Changing a minibinder against a viral OTU domain

The starting design is a helical minibinder of 72 residues that lays its second and third helices against its target, the OTU domain of putative ubiquitin thioesterase 232R from Invertebrate iridescent virus 3. All structures and binding effects here are computed rather than measured.

Target sequence: YTVKQVSGDGNCLFRSVCKSIRALRGEKFTHRQLRQMVVDYLRENPEFLQVYLEYVARQRDNSLPSTEQYLSEMSKCGTWGDLICLKTLSEILKVQFNLLILNTKQFQMVSSQDDYPDVIPLGYIDNYHYTSLVPI

Starting design: SERLKREAYSLIPQIREAAKNAPPERRERILKFLDFVRAAAEDPDISPERRELILRILIDFMKILLAELRSQ

The predicted pose of the binder on its target:
């Protein structure tokens, strides 16, 4: 795999998933559509978001937005996608994500279920930076 | 759900050990997160279906956390 450079404007996760889904299934989403689909799903499933916010508080700091503040901010174009966004996309799109953790060169599968047949590779850089992986 | 509980419980001691490499304030937050994982695994107010989804989310986060801690 090689790293395909993606714009650093905060939409990189959603753009990477858009490209991969188009390549894999021919389905055409905009990154804005995928973002809104994630926000809508989390609004309807707030306990998933609550679990993620607890994880973040325990990993980085204790200053957390409320679920409503998180959803309002995540709906804005340019807000960086994160691990809960990726898990949500797995559930919505019925795909698994195989993350190459670039710092350790280890792969980690991220999915809502283990039996989805389609697997999309992504690069993961520290602090929620995601990038496309392109087979060589 | 018992398989997911066992998997989460298997990760807890590994993360606790790897967290010794983290700064003290981060280590404390990680240990509190591990307490949260145990609480979620045993919460009687969550349906079995919702617990399974929650544990799958937590396990994926735990695996990424463990990989990052071991890289330090």
């Amino acid at each position: 795999y090689t790293v395909k450079q993606v714009s650093g404007d905060g939409n990189c996760l959603f753009r990477s998933v858009c490209k991969s889904i188009r390549a894999l299934r021919g389905e055409k989403f905009t990154h804005r559509q995928l973002r809104q689909m994630v926000v809508d799903y989390l609004r309807e499933n707030p306990e998933f978001l609550q679990v993620y916010l607890e994880y973040v508080a325990r990993q980085r700091d204790n200053s957390l937005p409320s679920t409503e503040q998180y959803l309002s901010e995540m709906s804005k174009c340019g807000t960086w996608g994160d691990l809960i966004c990726l898990k949500t996309l797995s559930e919505i799109l019925k795909v698994q994500f195989n993350l190459l953790i670039l710092n350790t060169k280890q792969f980690q599968m991220v999915s809502s279920q283990d039996d989805y047949p389609d697997v999309i590779p992504l690069g993961y850089i520290d602090n929620y930076h995601y990038t496309s992986l392109v087979p060589i | 759900s018992e398989r997911l509980k066992r998997e989460a419980y298997s990760l807890i001691p590994q993360i606790r050990e790897a967290a010794k490499n983290a700064p003290p304030e981060r280590r404390e937050r990680i240990l509190k997160f591990l307490d949260f994982v145990r609480a979620a695994a045993e919460d009687p107010d969550i349906s079995p279906e919702r617990r399974e989804l929650i544990l799958r989310i937590l396990i994926d986060f735990m695996k990424i956390l463990l990989a990052e801690l071991r890289s330090q």

Target residues are always marked as such; all others are the binder's. On helix 2, R29, K32 and F33 gather around target R58. On helix 3, L53, I54, I57, L58 and F61 cover a hydrophobic patch formed by target F48, V51, Y52 and Y55. D60 makes a salt bridge with target K87, I64 meets target L83, and E68 lies near target Y124 and D126.

For predicted binding, is R29Y+L53I+F61V an upgrade or a downgrade? A slight downgrade from the start. Originally R29 touches target R58, L53 touches target F48, and F61 rests against target Y52, Y55 and L83. Valine would probably fill less of that space than a ring, but the variant cannot be placed reliably, so its contacts are unknown.

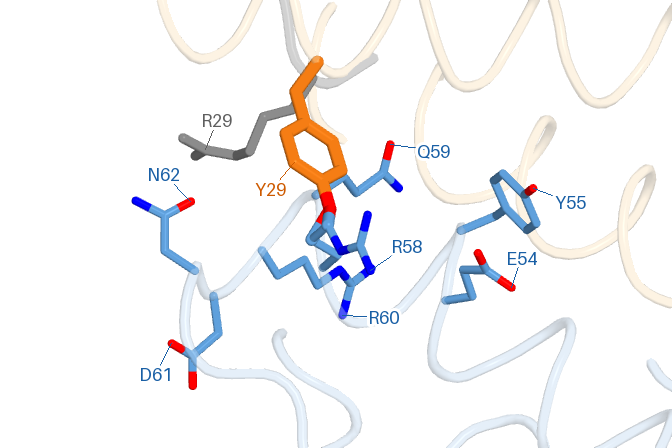
R29Y near target R58 and Q59, with the old side chain in gray, the new one in orange and target residues in blue. In every panel, a dashed line is a polar contact in that particular model; some don't hold up in repeat predictions, and the text doesn't count them.

True or false: R26N+R29S+L58I would cost the binder some predicted binding. False; binding is retained. N26 gives up arginine's hydrogen bond to the backbone of target Q59, while S29 gains a backbone hydrogen bond with target R58. I58 touches target V51 as leucine does. The loss and gain may cancel, and the starting design stays.

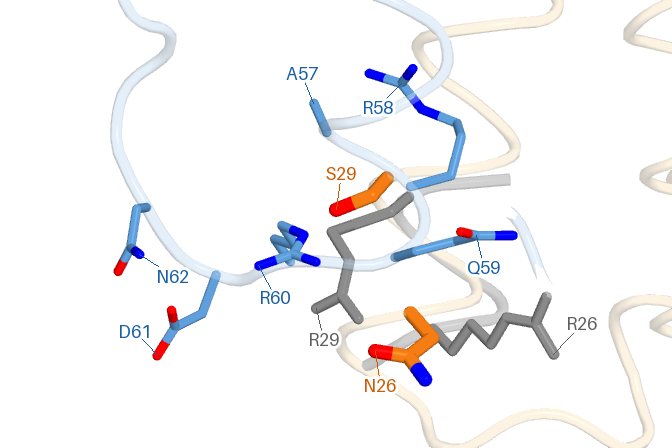
R29S and R26N beside target R58, Q59 and R60.

Is the binder expected to bind better with K32I+L53F? No, about the same. K32 originally leans on target R58 and L53 on target F48. The variant's placement is too uncertain to explain the result, and the changes are not kept.

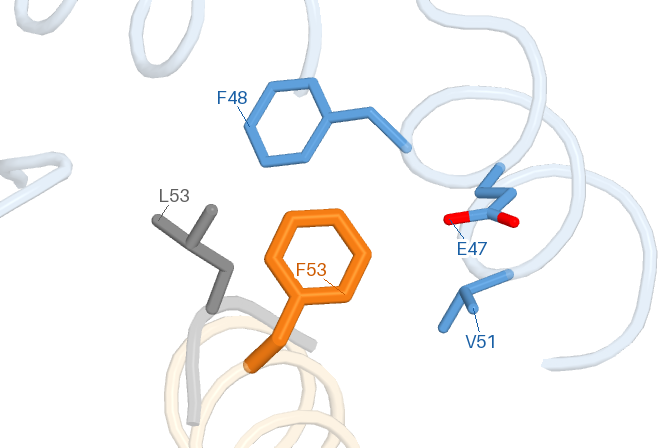
L53F with target E47, F48 and V51.

Is the F36Y+E68T variant predicted to bind more strongly? Yes, it appears to, and it becomes the best design so far. The binder shifts, moving position 36 from target V51 and E54 to target Y55 and R58. E68 hydrogen-bonds to target Y124 but holds a negative charge near target D126; neutral T68 fits against both and target I101. R26 also gains a salt bridge to target D126. Relief of repulsion is a plausible reason, though neither change is tested alone.

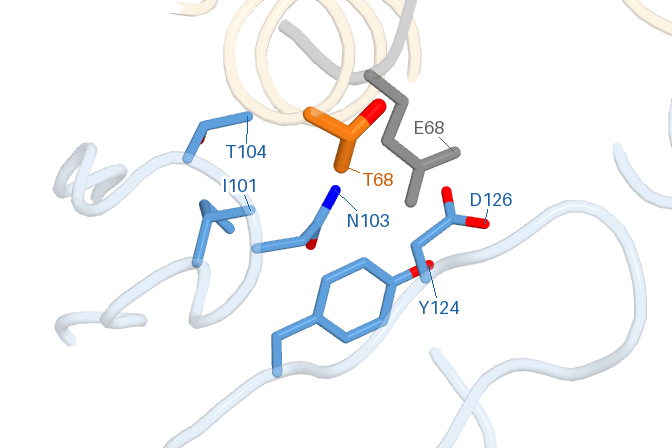
E68T among target I101, Y124 and D126.

Could you help me understand how A40V+I57N affects recognition of the target? Predicted recognition suffers. A40 grazes target Y55, whereas V40 finds no lasting contact. I57 covers target F48 and V51; N57 keeps the former and hydrogen-bonds to target K87. That bond may not repay the cost of putting a polar amide on a hydrophobic patch.

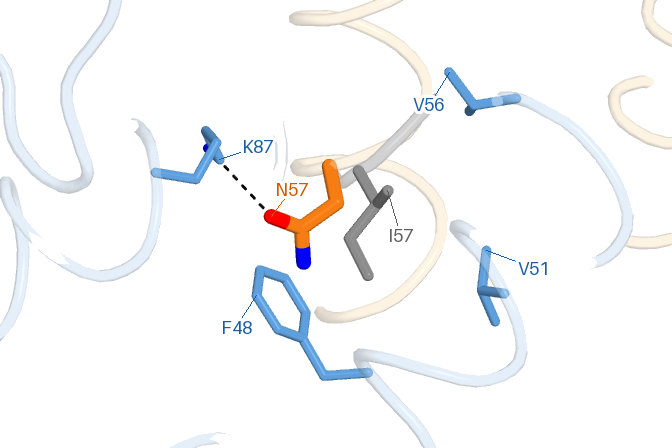
I57N with target F48, V51 and K87.

Is L53M+I57L an upgrade or a downgrade for modelled binding? Neither; a sideways move. M53 keeps leucine's contact with target E47 and adds target F48. L57 still covers target F48 and V51 and extends to target I84 and K87. These hydrophobic swaps seem tolerated, but their extra contacts bring no clear benefit, and the variant is set aside.

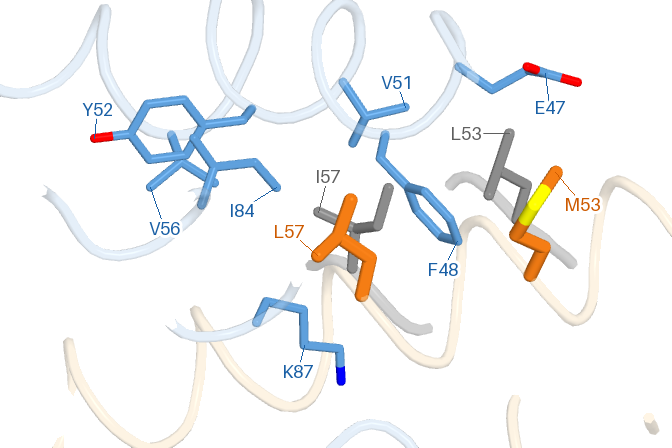
I57L and L53M near target E47, F48, V51 and K87.

True or false: K63N+I64L is expected to cost some binding. False; it holds about level. N63 only brushes target Q108, against which the longer lysine rests. L64 keeps target L83 and Y124, trading target V110 for target L99, I101 and Q108. Packing seems rearranged without being improved, and neither change is carried forward.

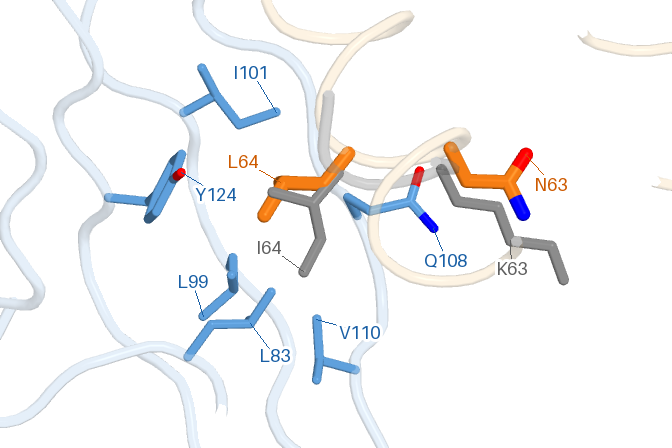
I64L and K63N near target L83, L99, Q108 and Y124.

Does the binder bind better in the prediction with F33P+Y36W+I57L? Yes, better, and all three changes join the best design so far. Where F33 touches target Y55, P33 also reaches target R58 and Q59. The broad ring of W36 keeps target Y55 and R58 and adds target V51 and E54. L57 adds target K87 to its hydrophobic contacts. Since I57L brought no gain alongside L53M, a closer fit of helix 2 may be responsible, even though proline usually strains a helix, but no change is isolated.

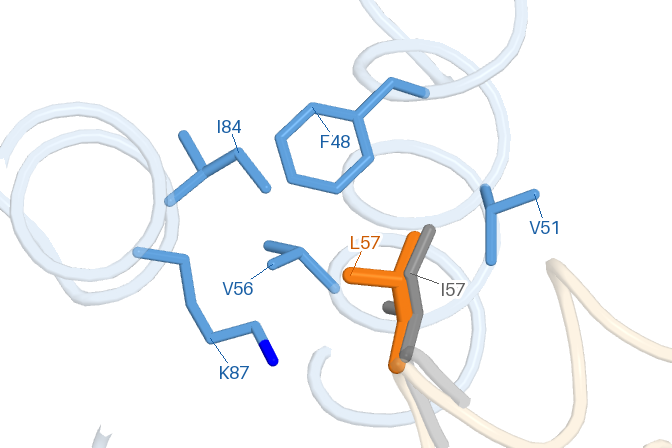
I57L against target F48, V51 and K87.

Is the P33Y+T68M variant predicted to bind more strongly? No, it appears to bind more weakly. Y33 retains only target Q59 of proline's partners, and M68 keeps target I101 while losing target Y124 and D126. The binder shifts, and the salt bridge from R26 to target D126 breaks. Both replacements are bulkier, which may unseat the helices.

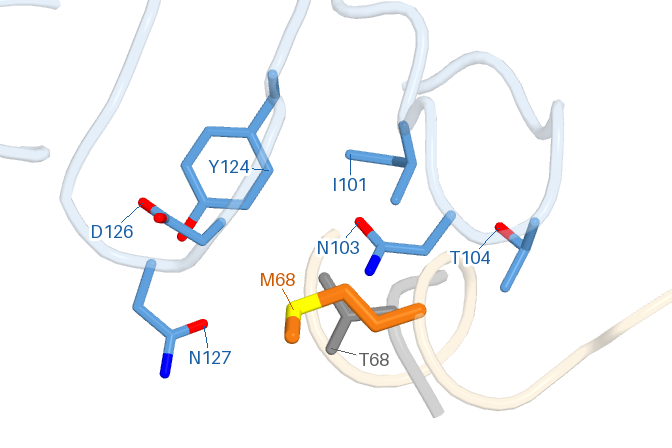
T68M near target I101, Y124 and D126.

I wonder what P33V+L57V does to recognition of the target? Computed recognition looks essentially the same. V33 meets target Y55, R58 and Q59 just as proline does, and V57 holds target F48 and V51 while letting go of target K87. Compact nonpolar side chains seem adequate at both positions. P33 and L57 stay.

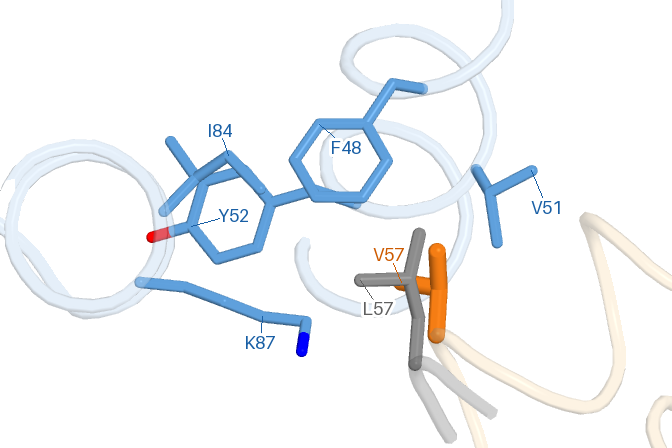
L57V with target F48, V51 and K87.

For predicted binding, is I64E+T68Y an upgrade or a downgrade? A large downgrade. I64 sits in a hydrophobic hollow of target L83, L99, V110 and Y124, with T68 nearby against target I101, Y124 and D126. Burying a charge at 64 or crowding in a ring at 68 could each do harm, but there is no dependable binding arrangement to confirm either.

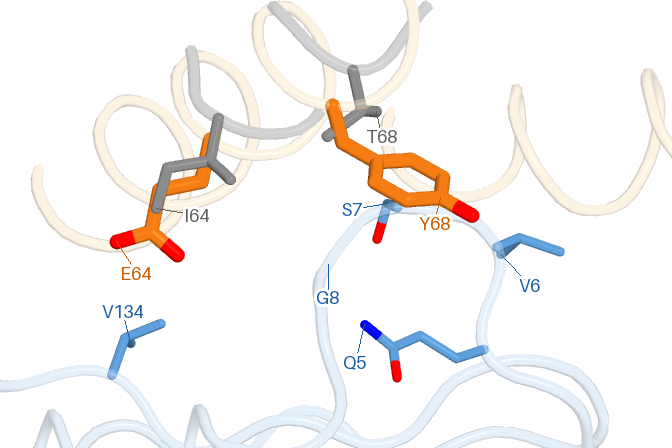
T68Y and I64E near target Q5, V6, S7, G8 and V134, with the old binder laid onto the new pose.

True or false: R56D+T68A would cost the binder some computed binding. False; it gains binding, and this becomes the best design so far. R56 scarcely reaches target K87, which shares its positive charge, whereas D56 forms a salt bridge with it. A68 keeps only target D126 of threonine's partners. Elsewhere, A40 and I54 settle onto target Y55. The new charge pair is an appealing explanation, but the smaller residue at 68 may also contribute.

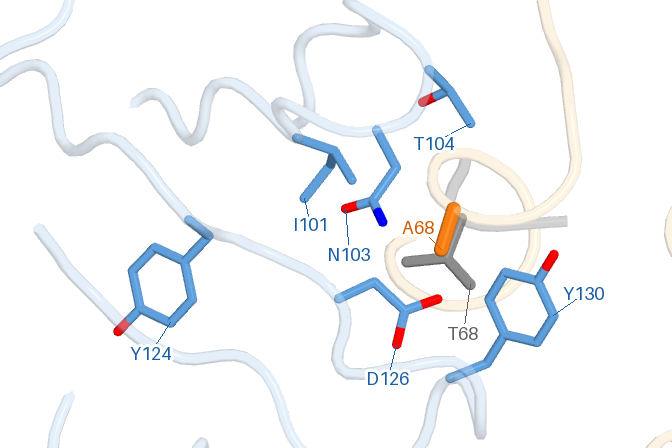
T68A beside target I101, Y124 and D126.

Is the binder expected to bind better with L53H+A68N+R70L? No, far worse. L53 lies across target E47, F48 and V51, A68 meets target D126, and R70 meets target Q106. The variant has no trustworthy placement, so it is only a guess that more polarity at 53 or more bulk at 68 spoils the fit.

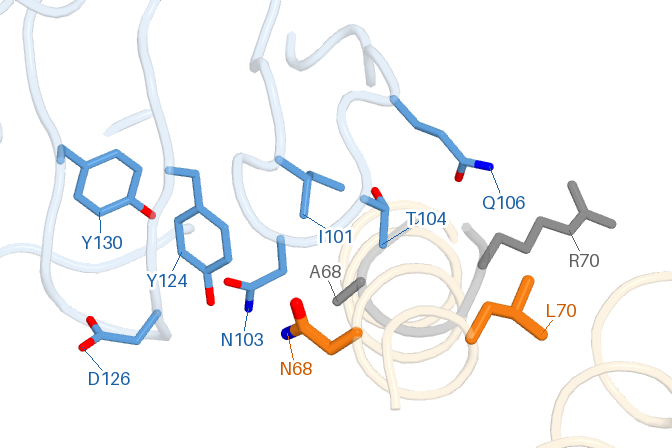
A68N and R70L near target T104, Q106 and D126.

Is the I54V+L69T variant predicted to bind more strongly? No, it appears weaker. Position 54 still touches target V51 and Y55, and position 69 still skims target T104, so the local contacts do not explain the drop. Farther off, A40 leaves target Y55 and D60 loses its packing against target K87, which may matter.

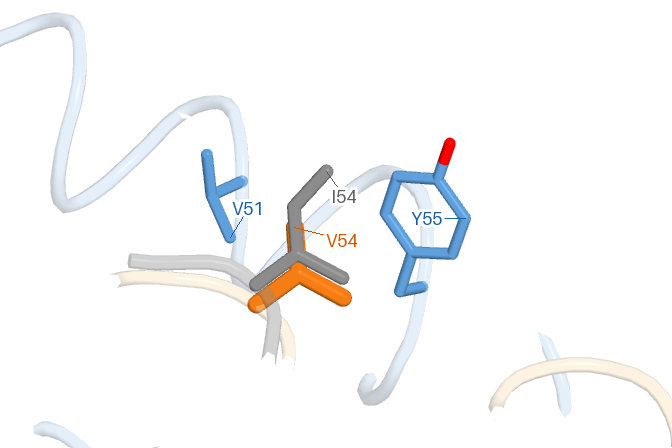
I54V against target V51 and Y55.

Could you explain the effect of I54W+I64V on recognition of the target? Modelled recognition suffers. W54 keeps target V51 but leaves target Y55 for target E47, hydrogen-bonding to its backbone. V64 keeps target L99 and exchanges target V110 for target L83 and Y124. The binder shifts, perhaps to accommodate the tryptophan, and A40 also comes away from target Y55.

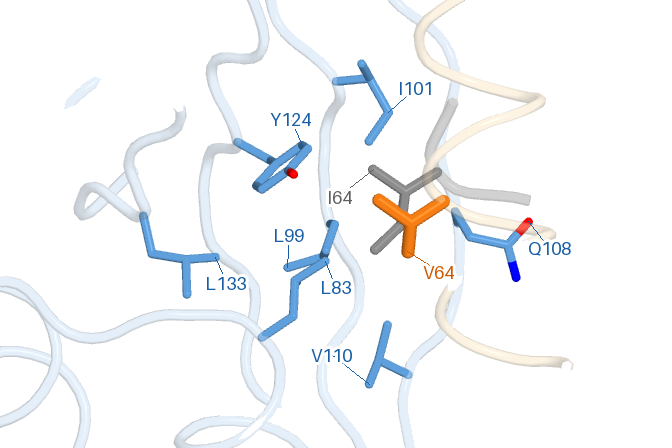
I64V among target L83, L99, V110 and Y124.

Is R29Q+D60I an upgrade or a downgrade for expected binding? A downgrade. Q29 reaches target Q59, where arginine has no stable partner. I60 touches target K87 and V110 but cannot make aspartate's salt bridge to that lysine. The binder shifts, and R50 loses its salt bridge to target E47. The lost charge pairs probably outweigh the added packing.

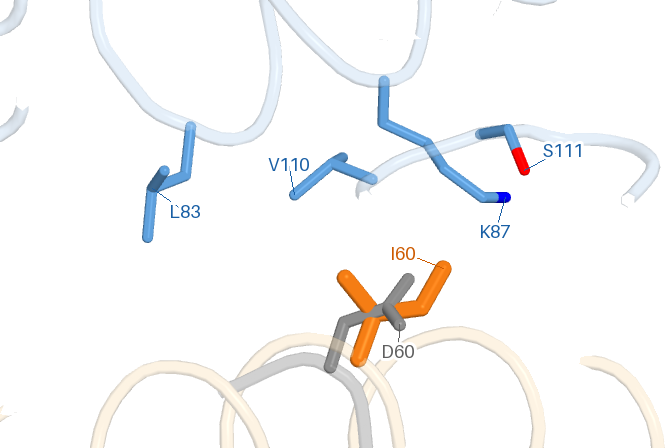
D60I with target L83, K87 and V110.

True or false: K5V+D60T+I64L would cost some predicted binding. True, some is lost. Position 5 has no lasting target contact either way. L64 adds target L83, Q108 and Y124 to isoleucine's partners, while T60 reduces the salt bridge with target K87 to a hydrogen bond. Because I64L was tolerated earlier, the missing charge is the likelier cause, although that was in a different design.

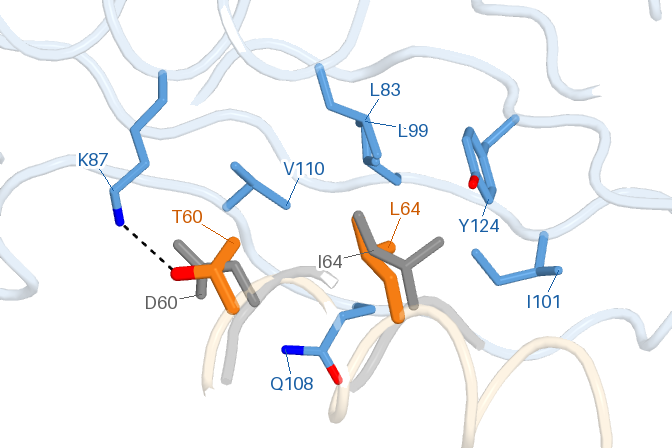
I64L and D60T near target L83, K87, L99 and V110.

Does the modelled binder bind better with S10R+K32G+I64L? No, far worse. Positions 10 and 32 make no consistent target contact before or after. L64 moves from target L99 and V110 to target Q108 and Y124, and A67 loses its backbone hydrogen bond with target T104. Glycine may loosen helix 2, but the contacts alone do not account for so large a fall.

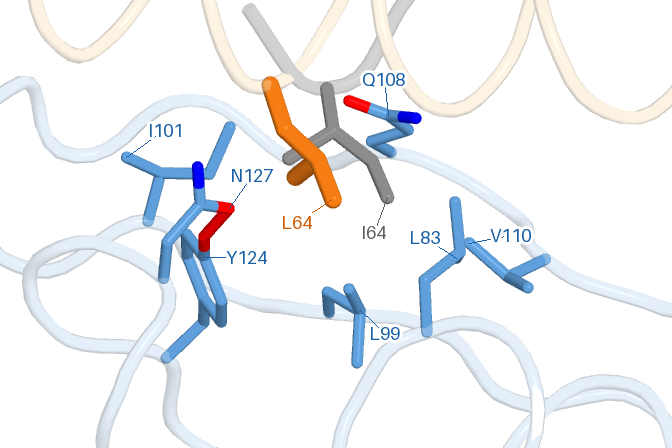
I64L with target L99, Q108, V110 and Y124.

Is the D60E+L65W variant predicted to bind more strongly? No, it appears to bind more weakly. E60 preserves the salt bridge to target K87 but leaves target L83 for target V110 and the backbone of target S111. W65 abandons leucine's contact with target Y130 and hydrogen-bonds to target Y55. Meanwhile A40 loses target Y55, and R50 its salt bridge to target E47. The larger side chains may make new bonds at the expense of the existing fit.

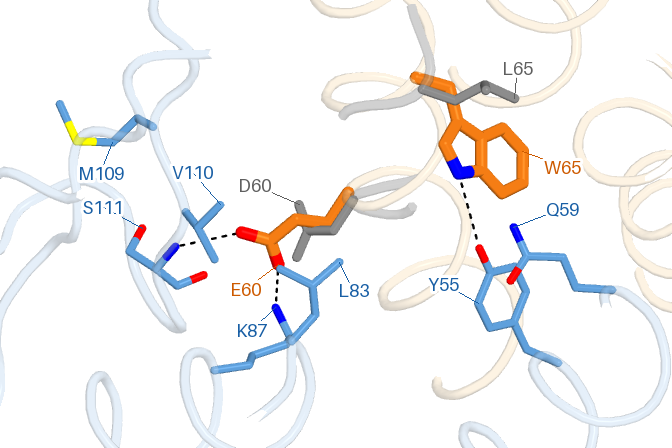
D60E and L65W near target Y55, K87, V110 and S111.

The best design overall carries F33P+F36W+R56D+I57L+E68A relative to the start. It is predicted to bind far better than the starting design, with moderate confidence in the modelled interface.

Final design: SERLKREAYSLIPQIREAAKNAPPERRERILKPLDWVRAAAEDPDISPERRELILDLLIDFMKILLAALRSQ

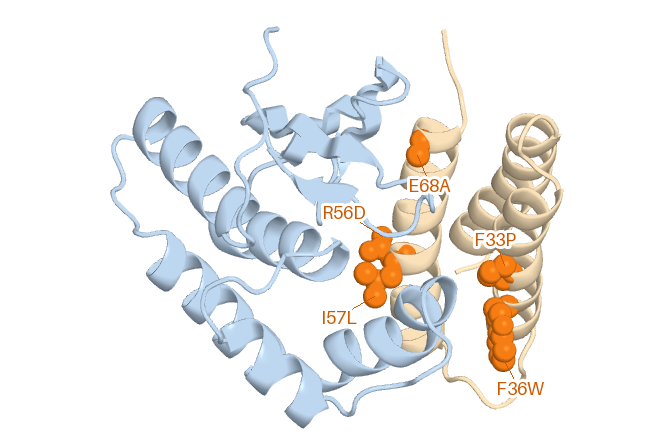
The final complex, with the target in pale blue, the binder in pale orange and side chains that differ from the start as orange spheres.

The predictions favor a binder whose helix 3 lays a hydrophobic stripe across target F48, V51, Y52, Y55 and V56, using positions 53, 54, 57, 58 and 61. Medium aliphatic side chains suit most of this stripe, with phenylalanine retained at 61. Leucine, isoleucine and valine all serve at 57, while variants with either valine or tryptophan replacing I54 fare worse. Farther along, isoleucine at 64 suits target L99 and V110.

Around that core, they favor aspartates at 56 and 60 facing target K87, R50 paired with target E47 and E54, and a small, uncharged alanine or threonine at 68 beside target D126. On helix 2, a compact residue at 33 and a large aromatic at 36 suit the surface around target R58 and Q59.

Because every variant combines changes, these preferences remain inferences. With that caution, the predictions argue against polar residues at 53 or 57, a negative charge at 64, bulk or negative charge at 68, any replacement tried for D60, and possibly glycine within helix 2.